Q: How does a small helical binder grip a surface that mixes aromatic rings, which favor burial, with arginines and glutamates, which need water or a polar partner? The target is the activation domain protein of a vitamin B12 dependent methionine synthase from Peptoniphilaceae.

Target sequence: MMDFPAIHYMPDIPFEDFRRREIYRYLRLEGSEPDEETKADVEQNLRRLMETARIAKTAELRPVRREGNILHFGSFQTESRVLAENLKTSEYVVLFAITLGAAVDRLINKLTVLSKTDAFMTDACATEMLESYANDYCREIKEAAAPYDLTTHPRFSTGFADFGLEHQWPLIRTLKADKKIHIALTDGNMLIPTKTITAIMGLDKRR

Starting minibinder, 73 residues: GKEEVKKIAEYIEREWGVDLRNLTKQEIRMIADFVMRNSDEIDELFEEYAKDIENVEEALDQLADDIIEYLKQ

The two are predicted to dock like this:
């Protein structure tokens, strides 16, 4: 079994590296440059969010076993056709979950009562923050894999394409993410804390 | 234009390891949205492709149609 300690590292992302353009897109400001007041409001909400978020991650490296379109990752399996194509040449996957933490949910809920605009902006900032942490984590894995002649595929989140949300709980259970980083599902298959990603990233032998 | 569509489709098939002919329009649109947000190269191609389309969601929808048409060749 390959020893791959990089899967346990969580990158630190500076304030200036969060992608403002993506935040503006989440705020539905595409097609025009936001005015200076809006830009300043986004910056203020992003700073407060950074002070509130408590980033946590858990991850495991697993071999991939396949039987036709059925993929096995140890204790759970999936029949996702698109994921099977994504992983068709992969020998391993990194299973992972990342959360911004429950305090972010409480902040957004508080802001919803005080200022719906700040709540909306903070939500957009949090979505971008979560995506940036996932992106940086996957980049760290890609860089760490290269000396072993391994390449990576883009991550595949639950809910993406035909990899349905019914896979969230099995993935959380496999990772023990409910105990390790305090995430859970509602009866409606909504993640708690809401700013949480569960995903799979394939590792291929370099050709 | 046609060159941007070709490059985006080829990037997706290479990096994702999927055959786009086997995906639905909505699956293609979803992947295109993801790569546009997460690859500087694709972001630049998308900006050029969509320069005359103000709404990003409309541009992604049109891109998915154009990719499907490109793949018929």
């Amino acid at each position: 079994m390959m020893d791959f300690p990089a899967i346990h590292y969580m990158p630190d992302i500076p304030f200036e590296d969060f992608r403002r353009r993506e935040i503006y897109r989440y705020l539905r400001l595409e097609g025009s440059e936001p005015d200076e007041e809006t830009k300043a409001d986004v910056e203020q909400n992003l700073r407060r969010l950074m002070e509130t978020a408590r980033i946590a991650k858990t991850a495991e490296l697993r071999p991939v076993r396949r039987e036709g379109n059925i993929l096995h990752f140890g204790s759970f399996q999936t029949e996702s056709r698109v994921l099977a194509e994504n992983l068709k040449t992969s020998e391993y996957v990194v299973l992972f979950a990342i959360t911004l933490g429950a305090a972010v949910d409480r902040l957004i809920n508080k802001l919803t009562v005080l200022s719906k605009t700040d709540a909306f902006m903070t939500d957009a900032c949090a979505t971008e923050m979560l995506e940036s942490y996932a992106n940086d984590y996957c980049r760290e894995i890609k860089e760490a894999a290269a000396p072993y002649d391994l390449t990576t595929h883009p991550r595949f989140s639950t809910g993406f394409a035909d990899f349905g949300l019914e896979h969230q709980w099995p993935l959380i259970r496999t990772l023990k993410a409910d105990k390790k980083i305090h995430i859970a599902l509602t009866d409606g298959n909504m993640l708690i804390p809401t700013k949480t990603i569960t995903a799979i990233m394939g590792l291929d032998k370099r050709r | 234009g046609k060159e941007e569509v070709k490059k985006i489709a080829e990037y997706i098939e290479r990096e994702w390891g999927v055959d786009l002919r086997n995906l639905t329009k909505q699956e293609i649109r979803m992947i295109a949205d993801f790569v546009m947000r997460n690859s500087d190269e694709i972001d630049e191609l998308f900006e050029e492709y969509a320069k005359d389309i103000e709404n990003v969601e409309e541009a992604l929808d049109q891109l998915a149609d154009d990719i499907i048409e490109y793949l018929k060749q």

A: It has to cover the rings without stranding the charges. All structures and binding effects here are model predictions, not experimental observations. Each mutant is compared with the parent, the best design so far.

Q: What does Met30→Glu/Asn38→Gln do to the binder?

A: In helix 2, Met30 rests on target Phe160, and Asn38 hydrogen-bonds to target Arg19 and Asn135. Predicted binding is about unchanged, so the parent stays. Glu30 only grazes target Ala161, and Gln38 target Asn135 and Arg155. Both substitutions could be neutral, or their effects could cancel.

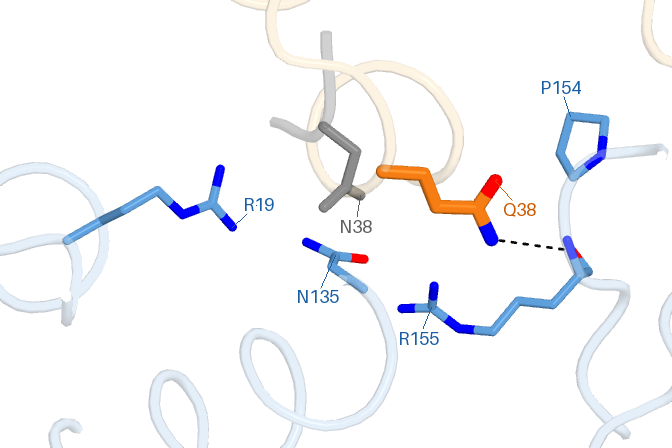
Binder Asn38→Gln, with the old side chain gray, the new one orange, and target Arg19, Asn135, Pro154 and Arg155 blue. These views use one predicted model apiece and draw its polar contacts as dashes; the text follows the consensus of the predictions, so the two can differ.

Q: And Asn22→Lys?

A: This loop asparagine hydrogen-bonds to target Glu85 and has a backbone hydrogen bond with target Arg81. Expected affinity holds level, and the parent is kept. Lysine retains the backbone bond and forms a salt bridge with Glu85, but binder Glu15 loses its backbone bond with target His153, possibly offsetting any gain.

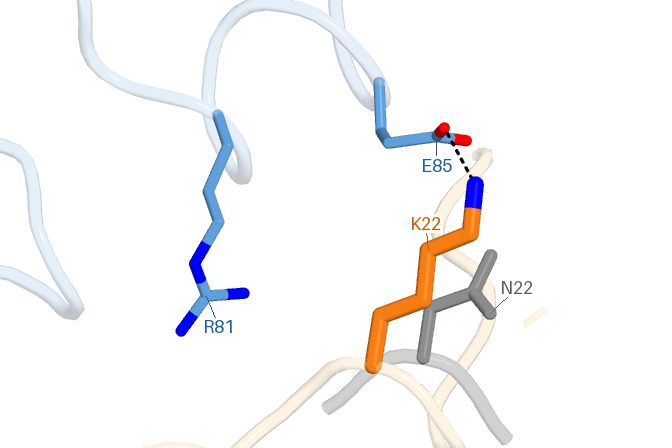
Asn22→Lys beside target Arg81 and Glu85.

Q: What about Asn38→Asp?

A: This turns the amide bonded to target Arg19 and Asn135 into an acid. It is predicted to weaken binding, and the mutant cannot be placed reliably. Aspartate lacks asparagine's side-chain hydrogen-bond donor, which may matter more than attraction to a nearby arginine.

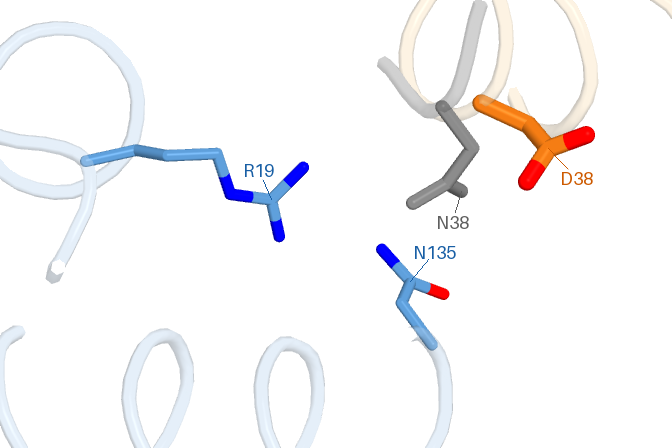
Asn38→Asp with target Arg19 and Asn135.

Q: How does Asp43→Glu fare?

A: Asp43, in helix 3, forms a salt bridge with target Arg21. The modelled interface is no better or worse, so the parent stands. Glutamate pairs with target Arg25 as well as Arg21 but lies near target Glu22, so attraction and repulsion may balance.

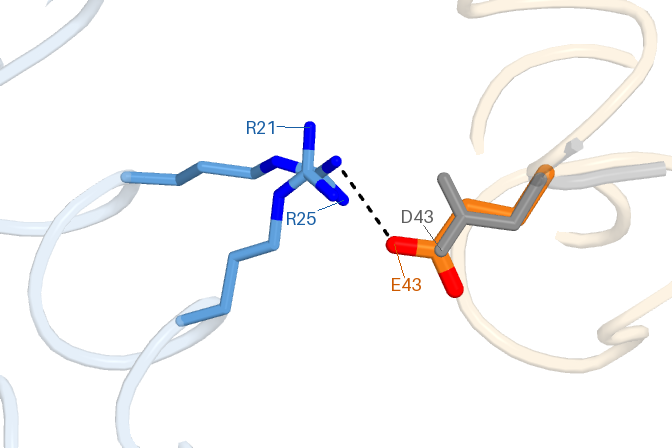
Asp43→Glu with target Arg21 and Arg25.

Q: And Leu23→Ala/Arg37→Tyr?

A: Loop residue Leu23 brushes target Arg81 and Glu85. Arg37, in helix 2, lies against target Glu22 and Tyr26, with a salt bridge to the former and a backbone hydrogen bond with target Arg19. The modelled interface deteriorates sharply, leaving no dependable arrangement. Losing arginine's charge and reach is a plausible cause, though the substitutions are not separated.

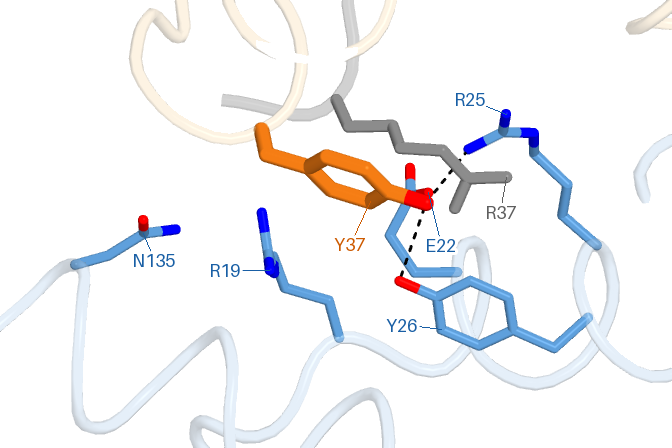
Arg37→Tyr among target Arg19, Glu22, Arg25 and Tyr26.

Q: What happens with Arg37→Asp/Asn38→Gln?

A: Together the original residues engage target Arg19, Glu22, Tyr26 and Asn135. The pair is expected to reduce affinity greatly. No trustworthy complex emerges, but an acid facing target Glu22 could turn attraction into repulsion, and the longer amide may fit poorly.

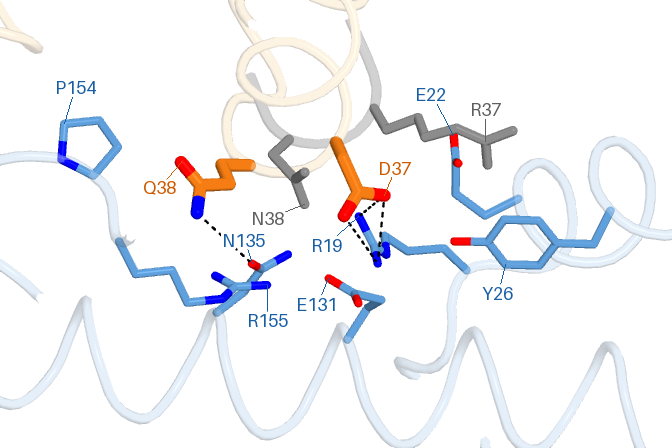
Arg37→Asp/Asn38→Gln with target Arg19, Glu22, Tyr26 and Asn135.

Q: And Trp16→Thr/Val56→Glu?

A: Trp16, in helix 1, nestles against target Pro154, Phe156 and Phe160 and has a backbone hydrogen bond with target Asn86. Val56, in helix 4, touches target Glu30. Binding is predicted to weaken, and the new contacts are uncertain. Threonine probably covers less of the rings, while Glu56 may repel the target glutamate.

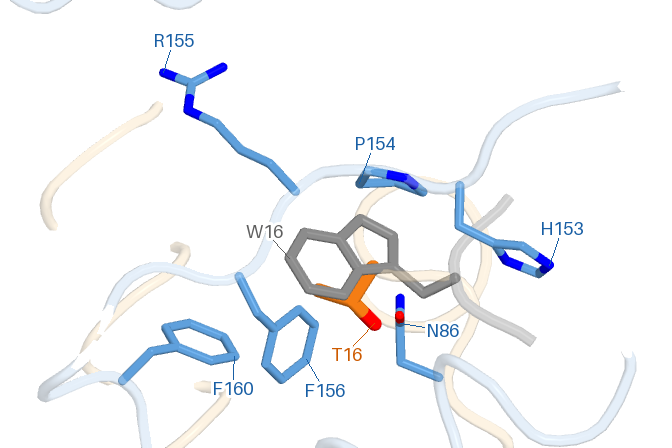
Trp16→Thr with target Asn86, Pro154, Phe156 and Phe160.

Q: What does Met30→Glu do alone?

A: It replaces the methionine lying on target Phe160. The modelled interface improves greatly, and this mutant becomes the parent. Glu30 still leans on Phe160 and adds a hydrogen bond to the backbone of target Ala161. Its methylenes apparently preserve packing while its carboxylate finds a polar partner. In hindsight, Asn38→Gln probably masked this benefit.

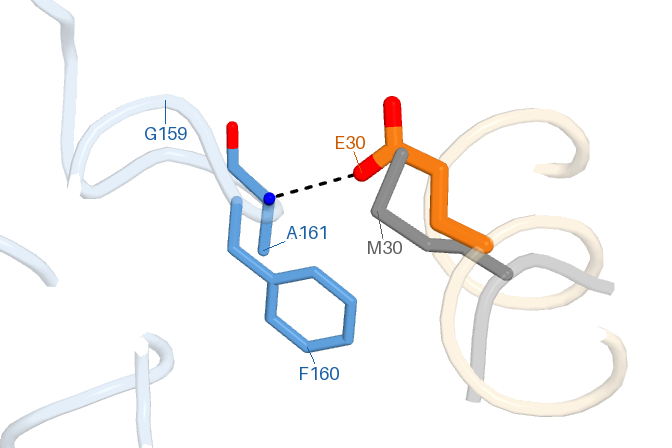
Met30→Glu beside target Gly159, Phe160 and Ala161.

Q: How about Trp16→Tyr/Met36→Gln?

A: Trp16 covers target Pro154, Phe156 and Phe160, while Met36, in helix 2, lies along target Arg25. Predicted binding weakens greatly. Tyr16 keeps the other contacts but loses Phe160, as does binder Glu30, and Gln36 scarcely reaches Arg25. That arginine swaps its salt bridge from binder Asp43 to Asp33 and sits near the like charge of binder Arg37. Uncovering Phe160 may be the main cost, though either substitution could contribute.

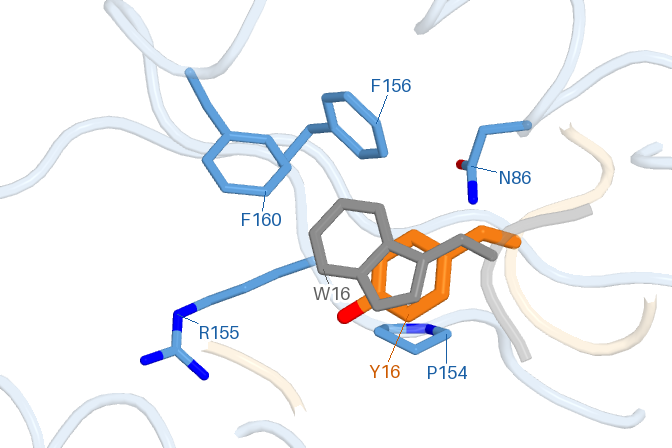
Trp16→Tyr with target Pro154, Phe156 and Phe160.

Q: And Glu30→Asn/Asn38→Gly?

A: Binder Glu30 holds target Phe160 and Ala161, and Asn38 bonds to target Arg19 and Asn135. Expected affinity falls steeply, with no reliable placement. Asparagine may be too short at position 30, while glycine removes side-chain bonding and can loosen a helix.

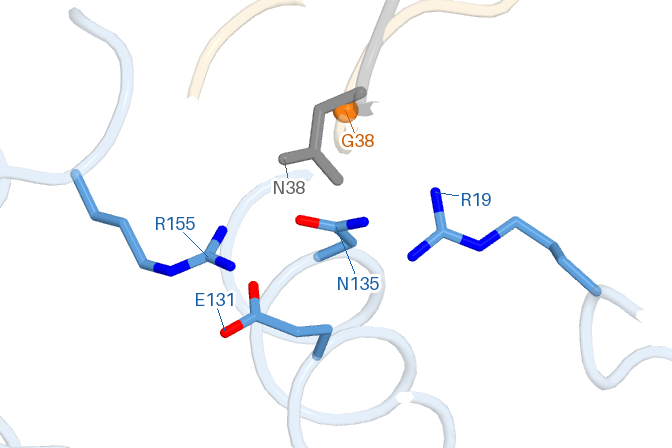
Asn38→Gly with target Arg19, Glu131, Asn135 and Arg155.

Q: What comes of Trp16→Val/Gly17→Asp?

A: Trp16 sits on the target's aromatic patch, and loop residue Gly17 has a backbone hydrogen bond with target Lys88. The modelled interface deteriorates severely, and its geometry is unresolved. Valine probably cannot replace the broad indole, and aspartate may strain a turn suited to glycine.

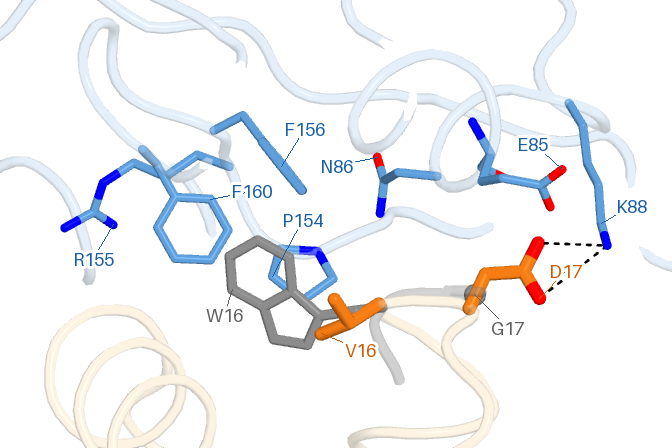
Trp16→Val/Gly17→Asp with target Asn86, Lys88, Phe156 and Phe160.

Q: And Val18→Ile/Asn22→Lys?

A: In this parent, loop residue Val18 only skims target Val82, Glu85 and Asn86, while Asn22 bonds to target Arg81 and Glu85. The pair is predicted to strengthen binding, and both are carried forward. Ile18 settles against Glu85 and Asn86, and Lys22 forms a salt bridge with Glu85. Binder Trp16 gains a backbone bond with target His153, and binder Glu27 meets target Val82. Lysine alone was neutral earlier, so isoleucine's extra bulk may be what helps, by itself or with lysine.

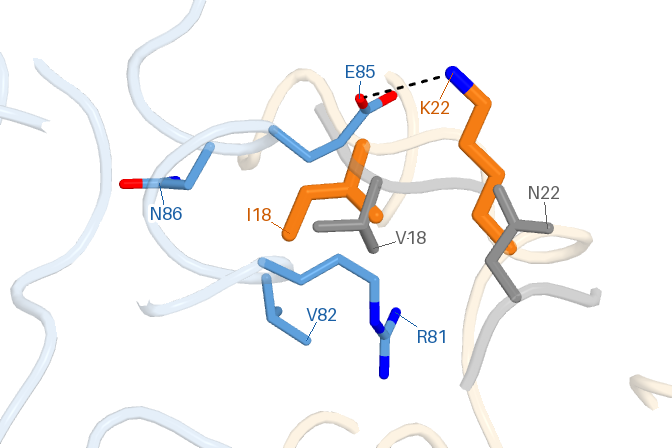
Val18→Ile/Asn22→Lys with target Arg81, Val82, Glu85 and Asn86.

Q: What about Met36→Val/Asp43→Tyr?

A: Met36 touches target Arg25, and Asp43 here pairs with target Arg21 and Arg25, close to target Glu22. The combination is expected to enhance affinity and becomes the parent. Tyr43 lies against Arg21, which Val36 just brushes. Binder Asp33 gains a salt bridge with Arg25, while binder Arg37 packs against Arg25 and hydrogen-bonds to target Tyr26. Binder Glu47 loses its hold on Arg21. Ring packing and relief of acid repulsion may outweigh the lost salt bridges, but neither substitution can be credited alone.

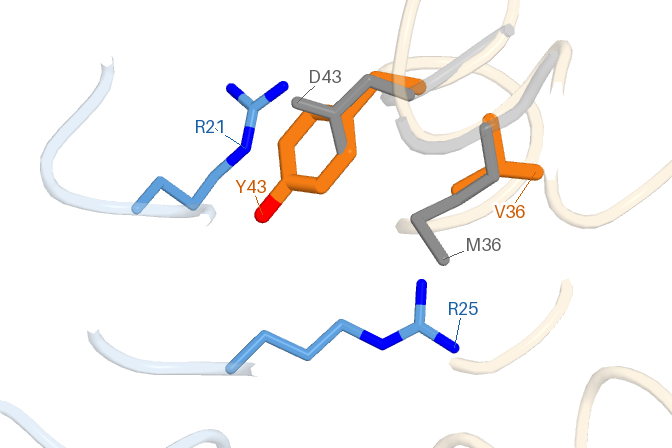
Met36→Val/Asp43→Tyr with target Arg21 and Arg25.

Q: And Arg37→Lys?

A: Arg37 now contacts target Arg19, Glu22, Arg25 and Tyr26. Lysine is predicted to weaken binding. It keeps the backbone bond with Arg19 and the packing against Glu22, but loses the salt bridge and the contacts with Arg25 and Tyr26. Positive charge alone seems insufficient without arginine's flat, hydrogen-bonding guanidinium.

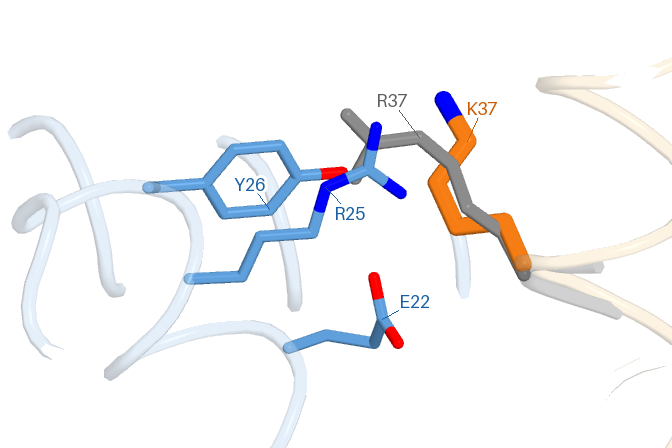
Arg37→Lys with target Glu22, Arg25 and Tyr26.

Q: How does Leu23→Trp/Asn38→His fare?

A: Leu23 now rests on target Val82, and Asn38 still bonds to target Arg19 and Asn135. A large drop in affinity is expected, with no credible bound structure. Either ring could crowd its site, but there are no contacts to confirm this.

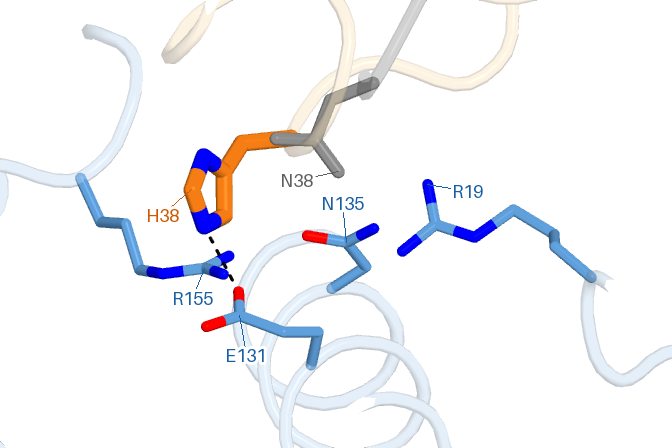
Asn38→His with target Arg19, Glu131, Asn135 and Arg155.

Q: Which design comes out best overall?

A: The one carrying Val18→Ile/Asn22→Lys/Met30→Glu/Met36→Val/Asp43→Tyr. Its interface is modelled with confidence, and it is predicted to bind far better than the start.

Final sequence: GKEEVKKIAEYIEREWGIDLRKLTKQEIREIADFVVRNSDEIYELFEEYAKDIENVEEALDQLADDIIEYLKQ

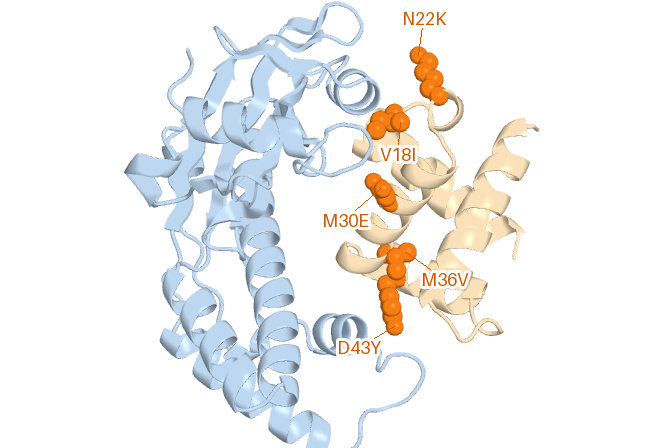
The final complex, with the target pale blue, the binder pale orange and side chains that differ from the start as orange spheres.

Q: What does this target want from a binder?

A: The predictions favor covering target Phe160 and its neighbors with binder Trp16, Ile31 and Phe34, alongside a glutamate at position 30 that both packs and hydrogen-bonds to the target backbone. That glutamate is the clearest single gain. They also favor arginine at binder position 37, facing target Glu22 and Tyr26, and asparagine's short amide at 38, between target Arg19 and Asn135. Binder Ile18 with Lys22, and Val36 with Tyr43, are supported as pairs.

The predictions argue against lysine at 37 and aspartate at 38, however conservative they look. Shrinking Trp16 also appears costly, although that evidence comes only from double mutants. An added salt bridge alone brings no clear predicted gain at position 22 or 43, so charge seems most useful when it comes with a close fit.